# Design review: a nanobody against an LpdD-like protein

The surface covered by this nanobody consisted mainly of two helices, with adjoining loops and a strand, on an LpdD-like chaperone-like domain-containing protein from Erysipelotrichales. It mixed exposed hydrophobic side chains with arginines and acidic residues. All structures and binding outcomes here were computed, and none came from an assay.

Target sequence: MNDTERRCYMRKIHVKRRMQYMGDDIVILLTGGVSHIGTHVTAIPYEKDGSWHVTLQTWNMISHRDDILAIPYARELALLTHHSVVCVCGVHLDDITREEIEYISAWCEKDRKHMREEYQNERAL

Starting nanobody: QVQLQESGGGLVQPGGSLRLSCAASGTDHGLLYMGWYRQAPGKERELVASIIFDFPPKYAESVEGRFTISRDNVKNTLYLQMNSLKPEDTAMYYCRDGVTGSWGQGTQVTVSS

Structure prediction before any mutation:
């Protein structure tokens, strides 16, 4: 059972997801550890031949790979909502281990499922 | 959207070797976090080997020393070299992109005497 704030047991990591609307478009803030912008990803949805697609634009700070977390957030929500999404991500831990990356990635995968379910429930009224 | 296509499976005798390939297309991020998983009939899917960034690869205890994961970032292809194969290695082998959670369709490996 997960919520929007949950600890990584290996060290105290609080990965948080915040969402804000700008009109119908969505801004996602994904943070954890040291809160500095590492990347932002813009997902712009478009319809072609009866199917929805997304074009992505990614900006990374030098030596940051927060895009592995941010890309799926932006893409999935843009595909679901058919509105533009920007995910700004600053999840950084000094000397991060592979186990910590695995844990954070798994947490984000579950959180994205909750994010999609929350949107769908709101549409169902 | 990431699409993953496995190949290289087949029937092999115990002690033999196979090399699996996973061709990735549509990836926005490359092969940063990739893994091989396997599922034998009636069992849950289990991790076999994974690569994350430049960390040393991780292997299941049952395959360590026999299997080698590698990647070619130019060809966007993940590999699994499987040596000294045992009947216990019989399974459907899947490629997974750990960033997106995407799976391939799988390739069957059968090791029989």
């Amino acid at each position: 059972m997960n919520d929007t704030e949950r600890r990584c047991y290996m060290r105290k990591i609080h990965v948080k997801r915040r969402m804000q609307y700008m009109g119908d478009d969505i801004v996602i803030l994904l943070t954890g550890g040291v809160s500095h912008i590492g990347t932002h990803v813009t997902a712009i949805p478009y319809e072609k031949d009866g199917s929805w697609h997304v074009t992505l634009q990614t900006w990374n700070m030098i030596s940051h790979r927060d895009d592995i977390l941010a890309i799926p957030y932006a893409r999935e929500l843009a595909l679901l909502t058919h509105h533009s999404v920007v995910c700004v991500c600053g999840v950084h831990l000094d000397d991060i281990t592979r186990e910590e990356i695995e844990y954070i990635s798994a947490w984000c995968e579950k959180d994205r499922k909750h994010m999609r379910e929350e949107y769908q429930n709101e549409r169902a009224l | 959207q990431v699409q993953l296509q496995e190949s290289g499976g087949g029937l092999v005798q115990p002690g033999g070797s196979l090399r699996l390939s996973c061709a990735a297309s549509g990836t926005d991020h490359g092969l940063l976090y990739m893994g091989w998983y396997r599922q034998a009939p009636g069992k849950e899917r289990e991790l076999v080997a994974s690569i994350i960034f430049d960390f040393p690869p991780k292997y299941a205890e049952s395959v360590e020393g026999r299997f080698t994961i590698s990647r070619d970032n130019v060809k966007n292809t993940l590999y699994l070299q499987m040596n000294s194969l045992k009947p216990e290695d019989t399974a459907m082998y899947y490629c997974r992109d750990g960033v997106t959670g995407s799976w391939g369709q799988g390739t069957q490996v059968t090791v029989s005497s």

Numbering is sequential along each chain and follows no antibody scheme. At the start, the binder's CDR2 lay against target Arg98 and Ile101, while CDR1 and CDR3 both reached target Ile68. Each step modified the baseline, meaning the best design up to that point.

## Step 1: Ile52Leu + Thr100Ile

Following Ile52Leu + Thr100Ile, the complex was predicted to be more stable. Binder Leu52 still packed against target Arg98 and Ile101 but left Glu102. Binder Ile100 brushed the target helix around Pro72, and its neighbour Val99 gained target Ile71, while binder Asp28 lost its salt bridge to target Arg75. Better hydrophobic coverage may have outweighed that loss. Both changes were kept.

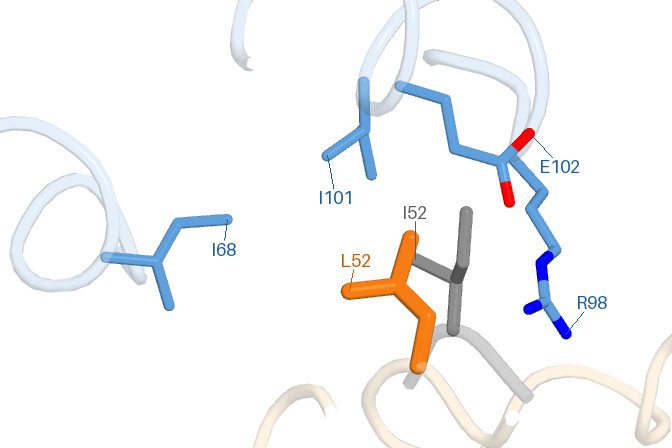
Ile52Leu, with the old side chain in gray, the new one in orange, and target Ile68, Arg98, Ile101 and Glu102 in blue. Dashes in these pictures mark polar contacts in a single prediction; the discussion ignores those that don't recur across predictions.

## Step 2: Ile51Phe + Phe53His

The Ile51Phe + Phe53His variant was expected to bind about as tightly as the baseline. Binder His53 traded packing on target Ile68 and Ile101 for a hydrogen bond to Asp67, and binder Asp54 gained a salt bridge to target Arg65. Position 51 only grazed the target either way. Polar gains seemingly balanced hydrophobic losses, and the baseline stood.

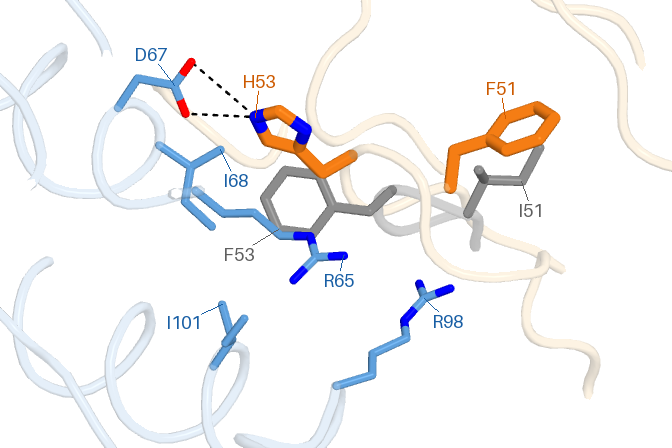
Phe53His and Ile51Phe with target Arg65, Asp67, Ile68, Arg98 and Ile101.

## Step 3: Asp28Lys + Ser50Val

Asp28Lys + Ser50Val hurt predicted binding badly and was dropped. The variant could not be placed reliably, so only the earlier contacts offered clues. Binder Ser50 had hydrogen-bonded to target Arg98 through both backbone and side chain, and valine lacks the necessary hydroxyl. Binder Asp28 had only skimmed target Leu56, though its charge reversal may also have mattered.

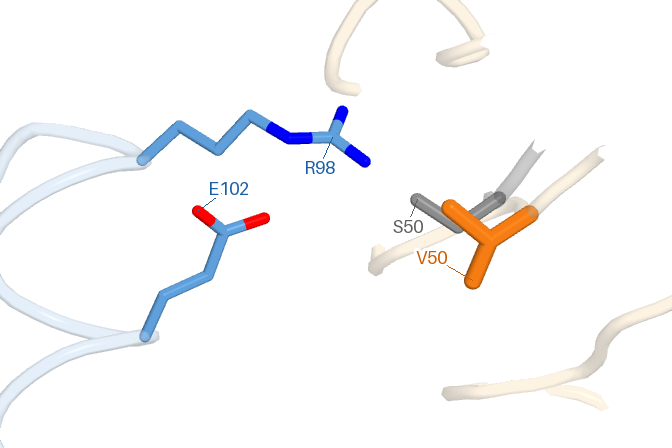
Ser50Val with target Arg98 and Glu102.

## Step 4: Ser50Ala + Leu52Phe

With Ser50Ala + Leu52Phe, modelled engagement faded sharply, and no dependable pose emerged. Alanine also removed the hydroxyl that had bonded to target Arg98, while phenylalanine may have been too bulky for leucine's place against target Arg98 and Ile101. Neither was kept.

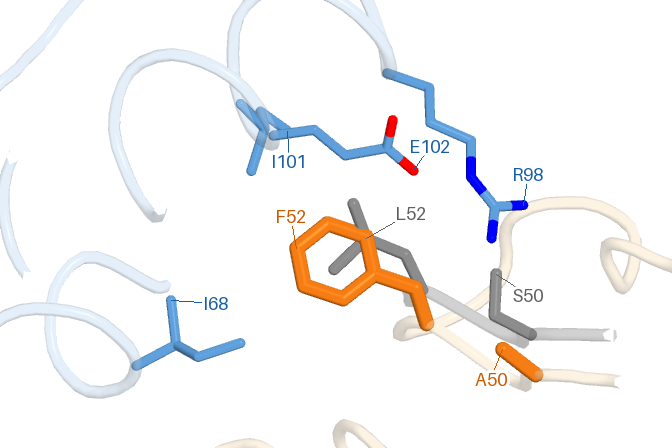
Leu52Phe and Ser50Ala with target Ile68, Arg98, Ile101 and Glu102.

## Step 5: Phe55Asp + Lys58Asp

After Phe55Asp + Lys58Asp, the computed complex was far less stable, and its geometry was uncertain. Binder Phe55 had covered target Thr97, Arg98 and Ile101, and binder Lys58 had formed a salt bridge with target Glu102. The aspartates removed both the ring and the positive charge, plausibly adding repulsion from that glutamate. The baseline was retained.

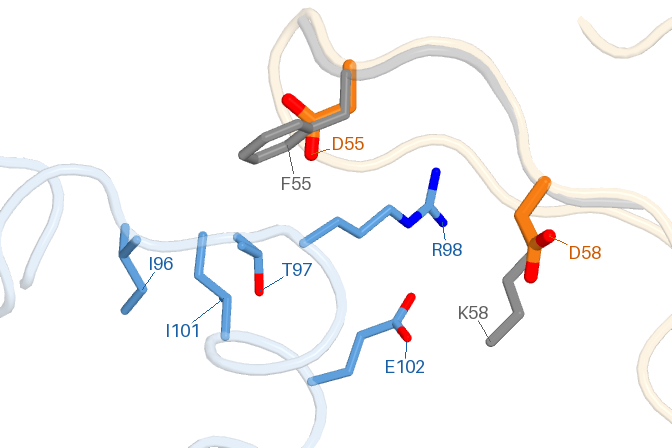
Phe55Asp and Lys58Asp laid onto the earlier design's pose, with target Thr97, Arg98, Ile101 and Glu102.

## Step 6: Leu52Ile + Ile100Glu

Leu52Ile + Ile100Glu was expected to bind more weakly and was set aside. Binder Ile52 regained target Glu102, and binder Glu100 and Asp28 both formed salt bridges with target Arg75. However, binder Val99 lost target Ile71. Salt bridges must compete with water, and here they may have been worth less than the hydrophobic fit they replaced.

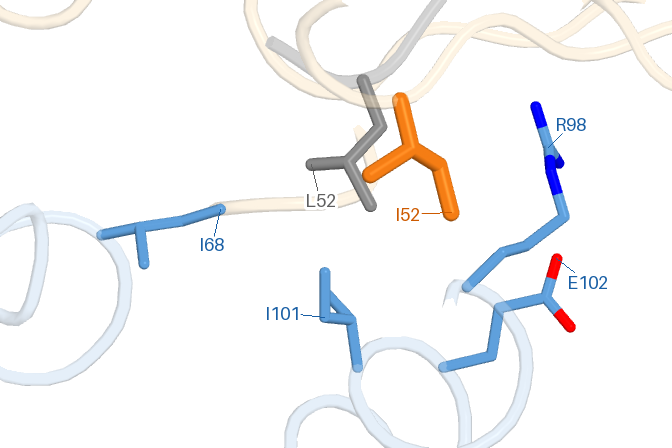
Leu52Ile with target Ile68, Arg98, Ile101 and Glu102.

## Step 7: Tyr33Trp + Phe53His + Phe55Tyr

Tyr33Trp + Phe53His + Phe55Tyr helped predicted binding, and all three entered the baseline. The larger ring of binder Trp33 rested on target Glu102 and Ser105, which tyrosine had scarcely reached. Binder Tyr55 preserved phenylalanine's packing, added target Arg65 and hydrogen-bonded to the backbone of target Ile96. Binder Arg96 lost its salt bridge to target Glu109.

Binder His53 again exchanged hydrophobic packing for a bond to target Asp67. Since that exchange brought no net gain in step 2, the other two changes seemed the likelier contributors, although neither was isolated.

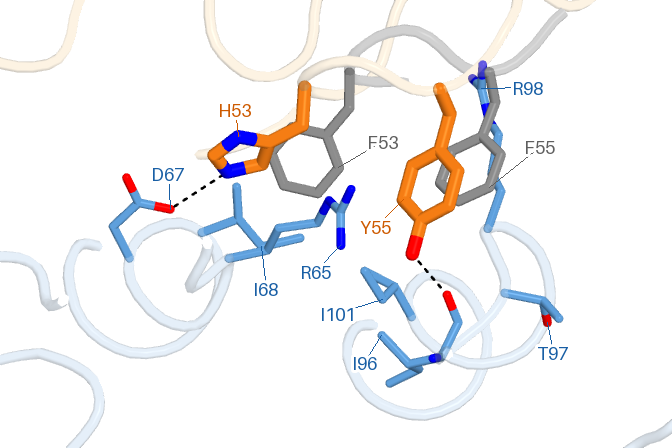
Phe55Tyr and Phe53His with target Arg65, Asp67, Ile96, Arg98 and Ile101.

## Step 8: Tyr55Leu + Pro56Tyr

Predicted engagement fell steeply with Tyr55Leu + Pro56Tyr, which was discarded. The binder adopted a different pose, in which Leu55 made no consistent contact and Tyr56 hydrogen-bonded to target Gln57. Binder Pro56 had previously bonded to target Arg98 through its backbone. Losing proline's rigidity along with the neighbouring ring may have unseated CDR2.

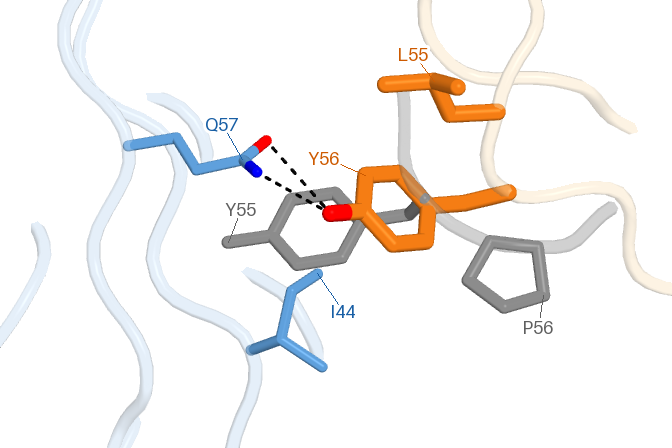
Tyr55Leu and Pro56Tyr, with the old binder laid onto the new pose beside target Ile44 and Gln57.

## Step 9: Leu32Gln + Lys58Glu

Following Leu32Gln + Lys58Glu, the modelled complex was less stable. Binder Gln32 hardly met target Asp67 and Ile68, where leucine had packed. Binder Lys58 had paired with target Glu102 while sitting near positive Arg98, and glutamate reversed this, pairing with Arg98 while sitting near negative Glu102. One repulsion thus replaced another, apparently leaving nothing to offset the lost packing. The baseline stood.

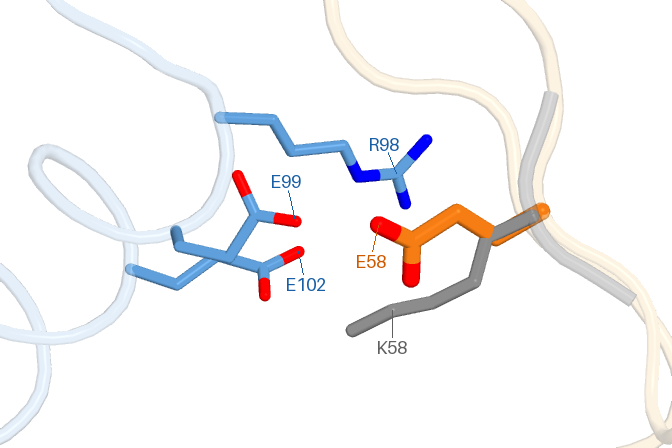
Lys58Glu with target Arg98, Glu99 and Glu102.

## Step 10: His53Gln + Tyr55Gly

The His53Gln + Tyr55Gly variant was expected to bind far more weakly and was rejected. It had no trustworthy pose. Glycine removed a side chain that had spanned target Arg65, Thr97, Arg98 and Ile101, and probably loosened the loop. Whether glutamine could maintain histidine's bond to target Asp67 remained unknown.

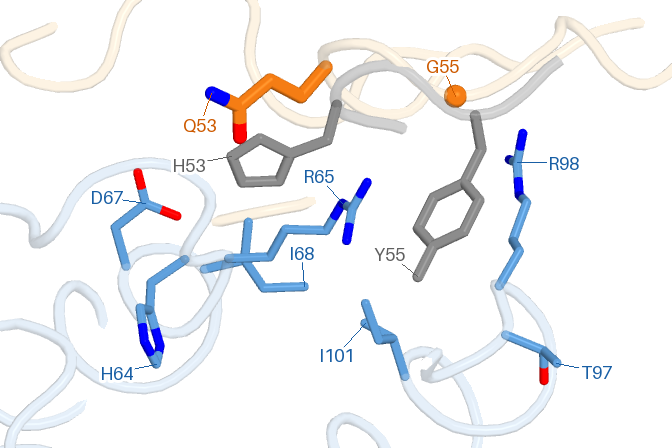
His53Gln and Tyr55Gly laid onto the earlier design's pose, with target Arg65, Asp67, Thr97, Arg98 and Ile101.

## Step 11: His29Tyr + Ile51Phe

His29Tyr + Ile51Phe improved predicted binding, and both were carried forward. Binder Tyr29 kept histidine's contact with target Ile71 and extended to Leu56, plausibly because a larger ring suited those aliphatic side chains. Binder Ile100 also settled against target Arg75. Binder Phe51 remained at the fringe of target Arg98, so any contribution from it was probably indirect.

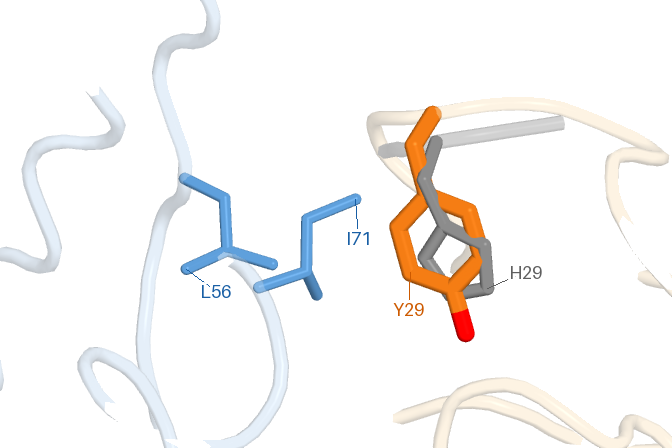
His29Tyr with target Leu56 and Ile71.

## Step 12: Leu32Met + Phe51Leu

Computed engagement weakened greatly with Leu32Met + Phe51Leu, and neither was adopted. Binder Met32 retained target Asp67 and Ile68 and added Ile71, while position 51 stayed marginal. Binder Ser50 lost its backbone hydrogen bond to target Arg98, hinting at a disturbed CDR2, but the contacts did not explain so large a decline.

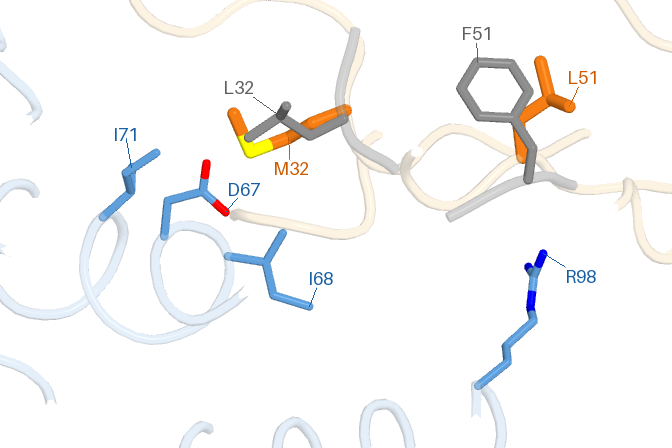
Leu32Met and Phe51Leu with target Asp67, Ile68, Ile71 and Arg98.

## Step 13: Phe51Tyr + Ile100Val

After Phe51Tyr + Ile100Val, the complex was predicted to be much less stable. The binder's shorter Val100 barely reached target Arg75. Binder Tyr51 made little contact itself, yet nearby His53 lost its bond to target Asp67, and binder Tyr55 came off target Arg65. The added hydroxyl may have altered how CDR2 sat. The baseline was unchanged.

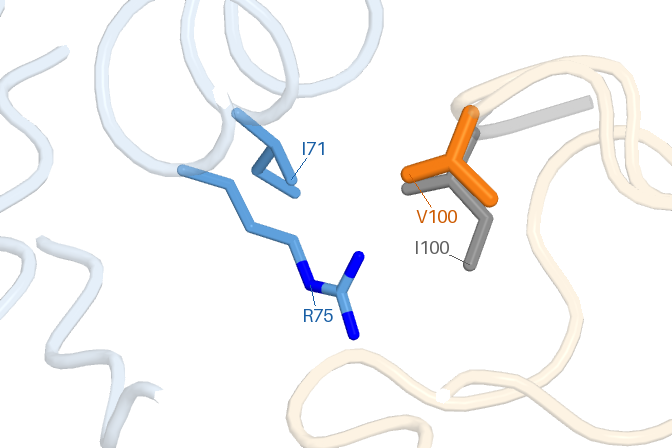
Ile100Val with target Ile71 and Arg75.

## Step 14: Leu52Thr + Tyr55Phe

Much weaker binding was expected of Leu52Thr + Tyr55Phe, which was dropped. Binder Thr52 gained a hydrogen bond to target Glu102 but gave up Ile68 and Ile101. Binder Phe55 also left target Ile101 and, lacking a hydroxyl, lost the bonds to target Arg65 and the Ile96 backbone. The new polar contact seemed poor compensation for these losses.

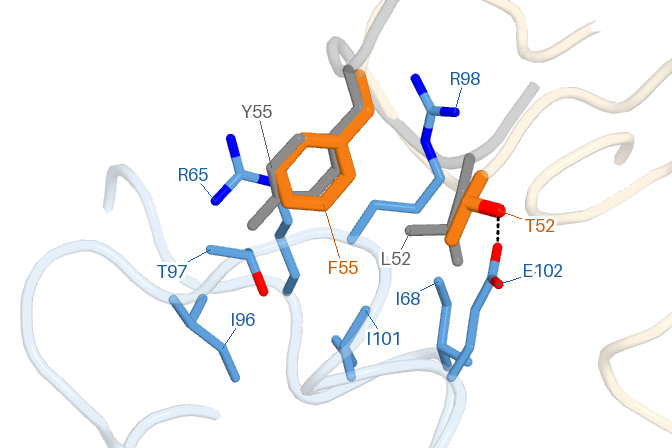
Tyr55Phe and Leu52Thr with target Arg65, Ile68, Ile96, Ile101 and Glu102.

## Step 15: Tyr55Gln + Lys58Tyr

Tyr55Gln + Lys58Tyr hurt predicted binding and was not kept. Binder Gln55 held only target Arg65, while binder Tyr58 packed on target Arg98 without lysine's salt bridge to Glu102. The pose shifted and CDR1 gained contacts with target Arg75 and Ile101, apparently too little to replace what CDR2 had lost.

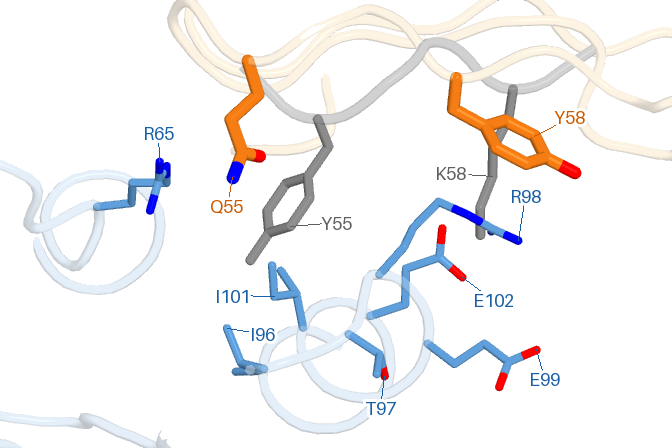
Tyr55Gln and Lys58Tyr with target Arg65, Ile96, Arg98, Ile101 and Glu102.

## Step 16: Phe51His + Tyr55Phe

Modelled engagement faded with Phe51His + Tyr55Phe, so the baseline remained. This time binder Phe55 preserved tyrosine's packing but again lacked its hydrogen bonds. Binder His51 stayed peripheral, while binder Trp33 lost target Ile68 and binder Ser50 lost its backbone bond to target Arg98. The result was consistent with a useful tyrosine hydroxyl, though position 51 could also have been responsible.

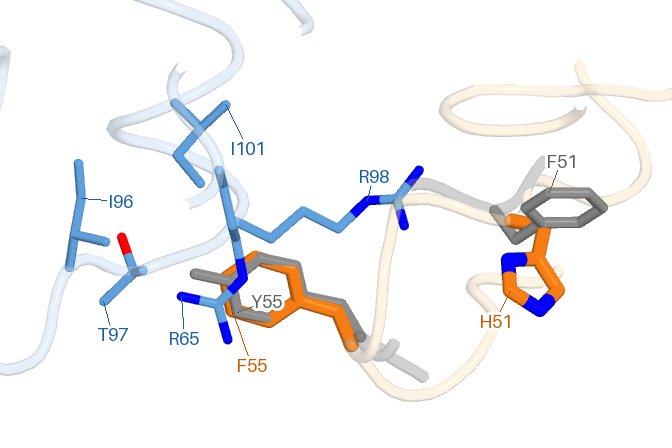
Tyr55Phe and Phe51His with target Arg65, Ile96, Thr97, Arg98 and Ile101.

## Step 17: His53Tyr + Gly98Val

Following His53Tyr + Gly98Val, the predicted complex was more stable, and both changes were kept. Binder Tyr53 combined phenylalanine's packing on target Ile68 and Ile101 with histidine's hydrogen bond to Asp67, and added a bond to the Ile68 backbone. Binder Val98 made no lasting contact, but its neighbour Val99 gained target Pro72, so an effect through CDR3 shape remained possible.

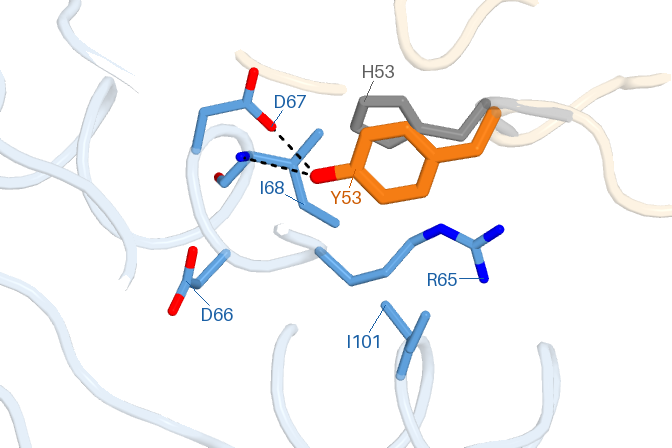
His53Tyr with target Arg65, Asp67, Ile68 and Ile101.

## The resulting design

The step 17 variant was the best overall, with predicted binding far better than at the start. It carried His29Tyr + Tyr33Trp + Ile51Phe + Ile52Leu + Phe53Tyr + Phe55Tyr + Gly98Val + Thr100Ile.

Final sequence: QVQLQESGGGLVQPGGSLRLSCAASGTDYGLLWMGWYRQAPGKERELVASFLYDYPPKYAESVEGRFTISRDNVKNTLYLQMNSLKPEDTAMYYCRDVVIGSWGQGTQVTVSS

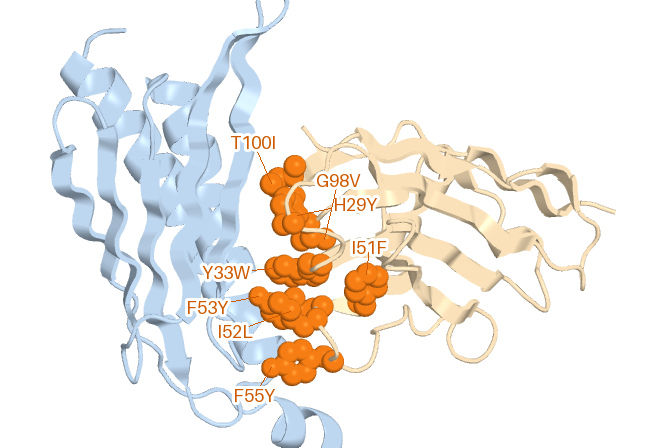
The whole final complex, with the target in pale blue, the binder in pale orange and the side chains that differ from the start as orange spheres.

## What this target wants from a binder

The predictions favored hydrophobic coverage of target Ile68, Ile71 and Ile101, bordered by hydrogen bonds. Because changes always came in groups, the preferences at single positions are inferences.

CDR2 carried most of the interface. There the predictions favored leucine at binder position 52 and tyrosines at 53 and 55, whose side chains both packed and hydrogen-bonded. They also favored keeping binder Ser50 and Pro56 bonded to target Arg98, and binder Lys58 paired with target Glu99 and Glu102. Binder Phe51 made little contact, yet every variant that replaced it fared worse.

In the other loops, the favored binder had large aromatics at 29 and 33, facing target Leu56 and Ile71 and target Glu102 and Ser105 respectively. Aliphatic side chains at binder positions 32, 99 and 100 covered the target helix from Ile68 to Arg75.

The predictions disfavored variants that removed the hydroxyl at binder position 50, the ring at 55 or the positive charge at 58. They also disfavored polar replacements at 32, 52 and 100, even when these brought a new hydrogen bond or salt bridge.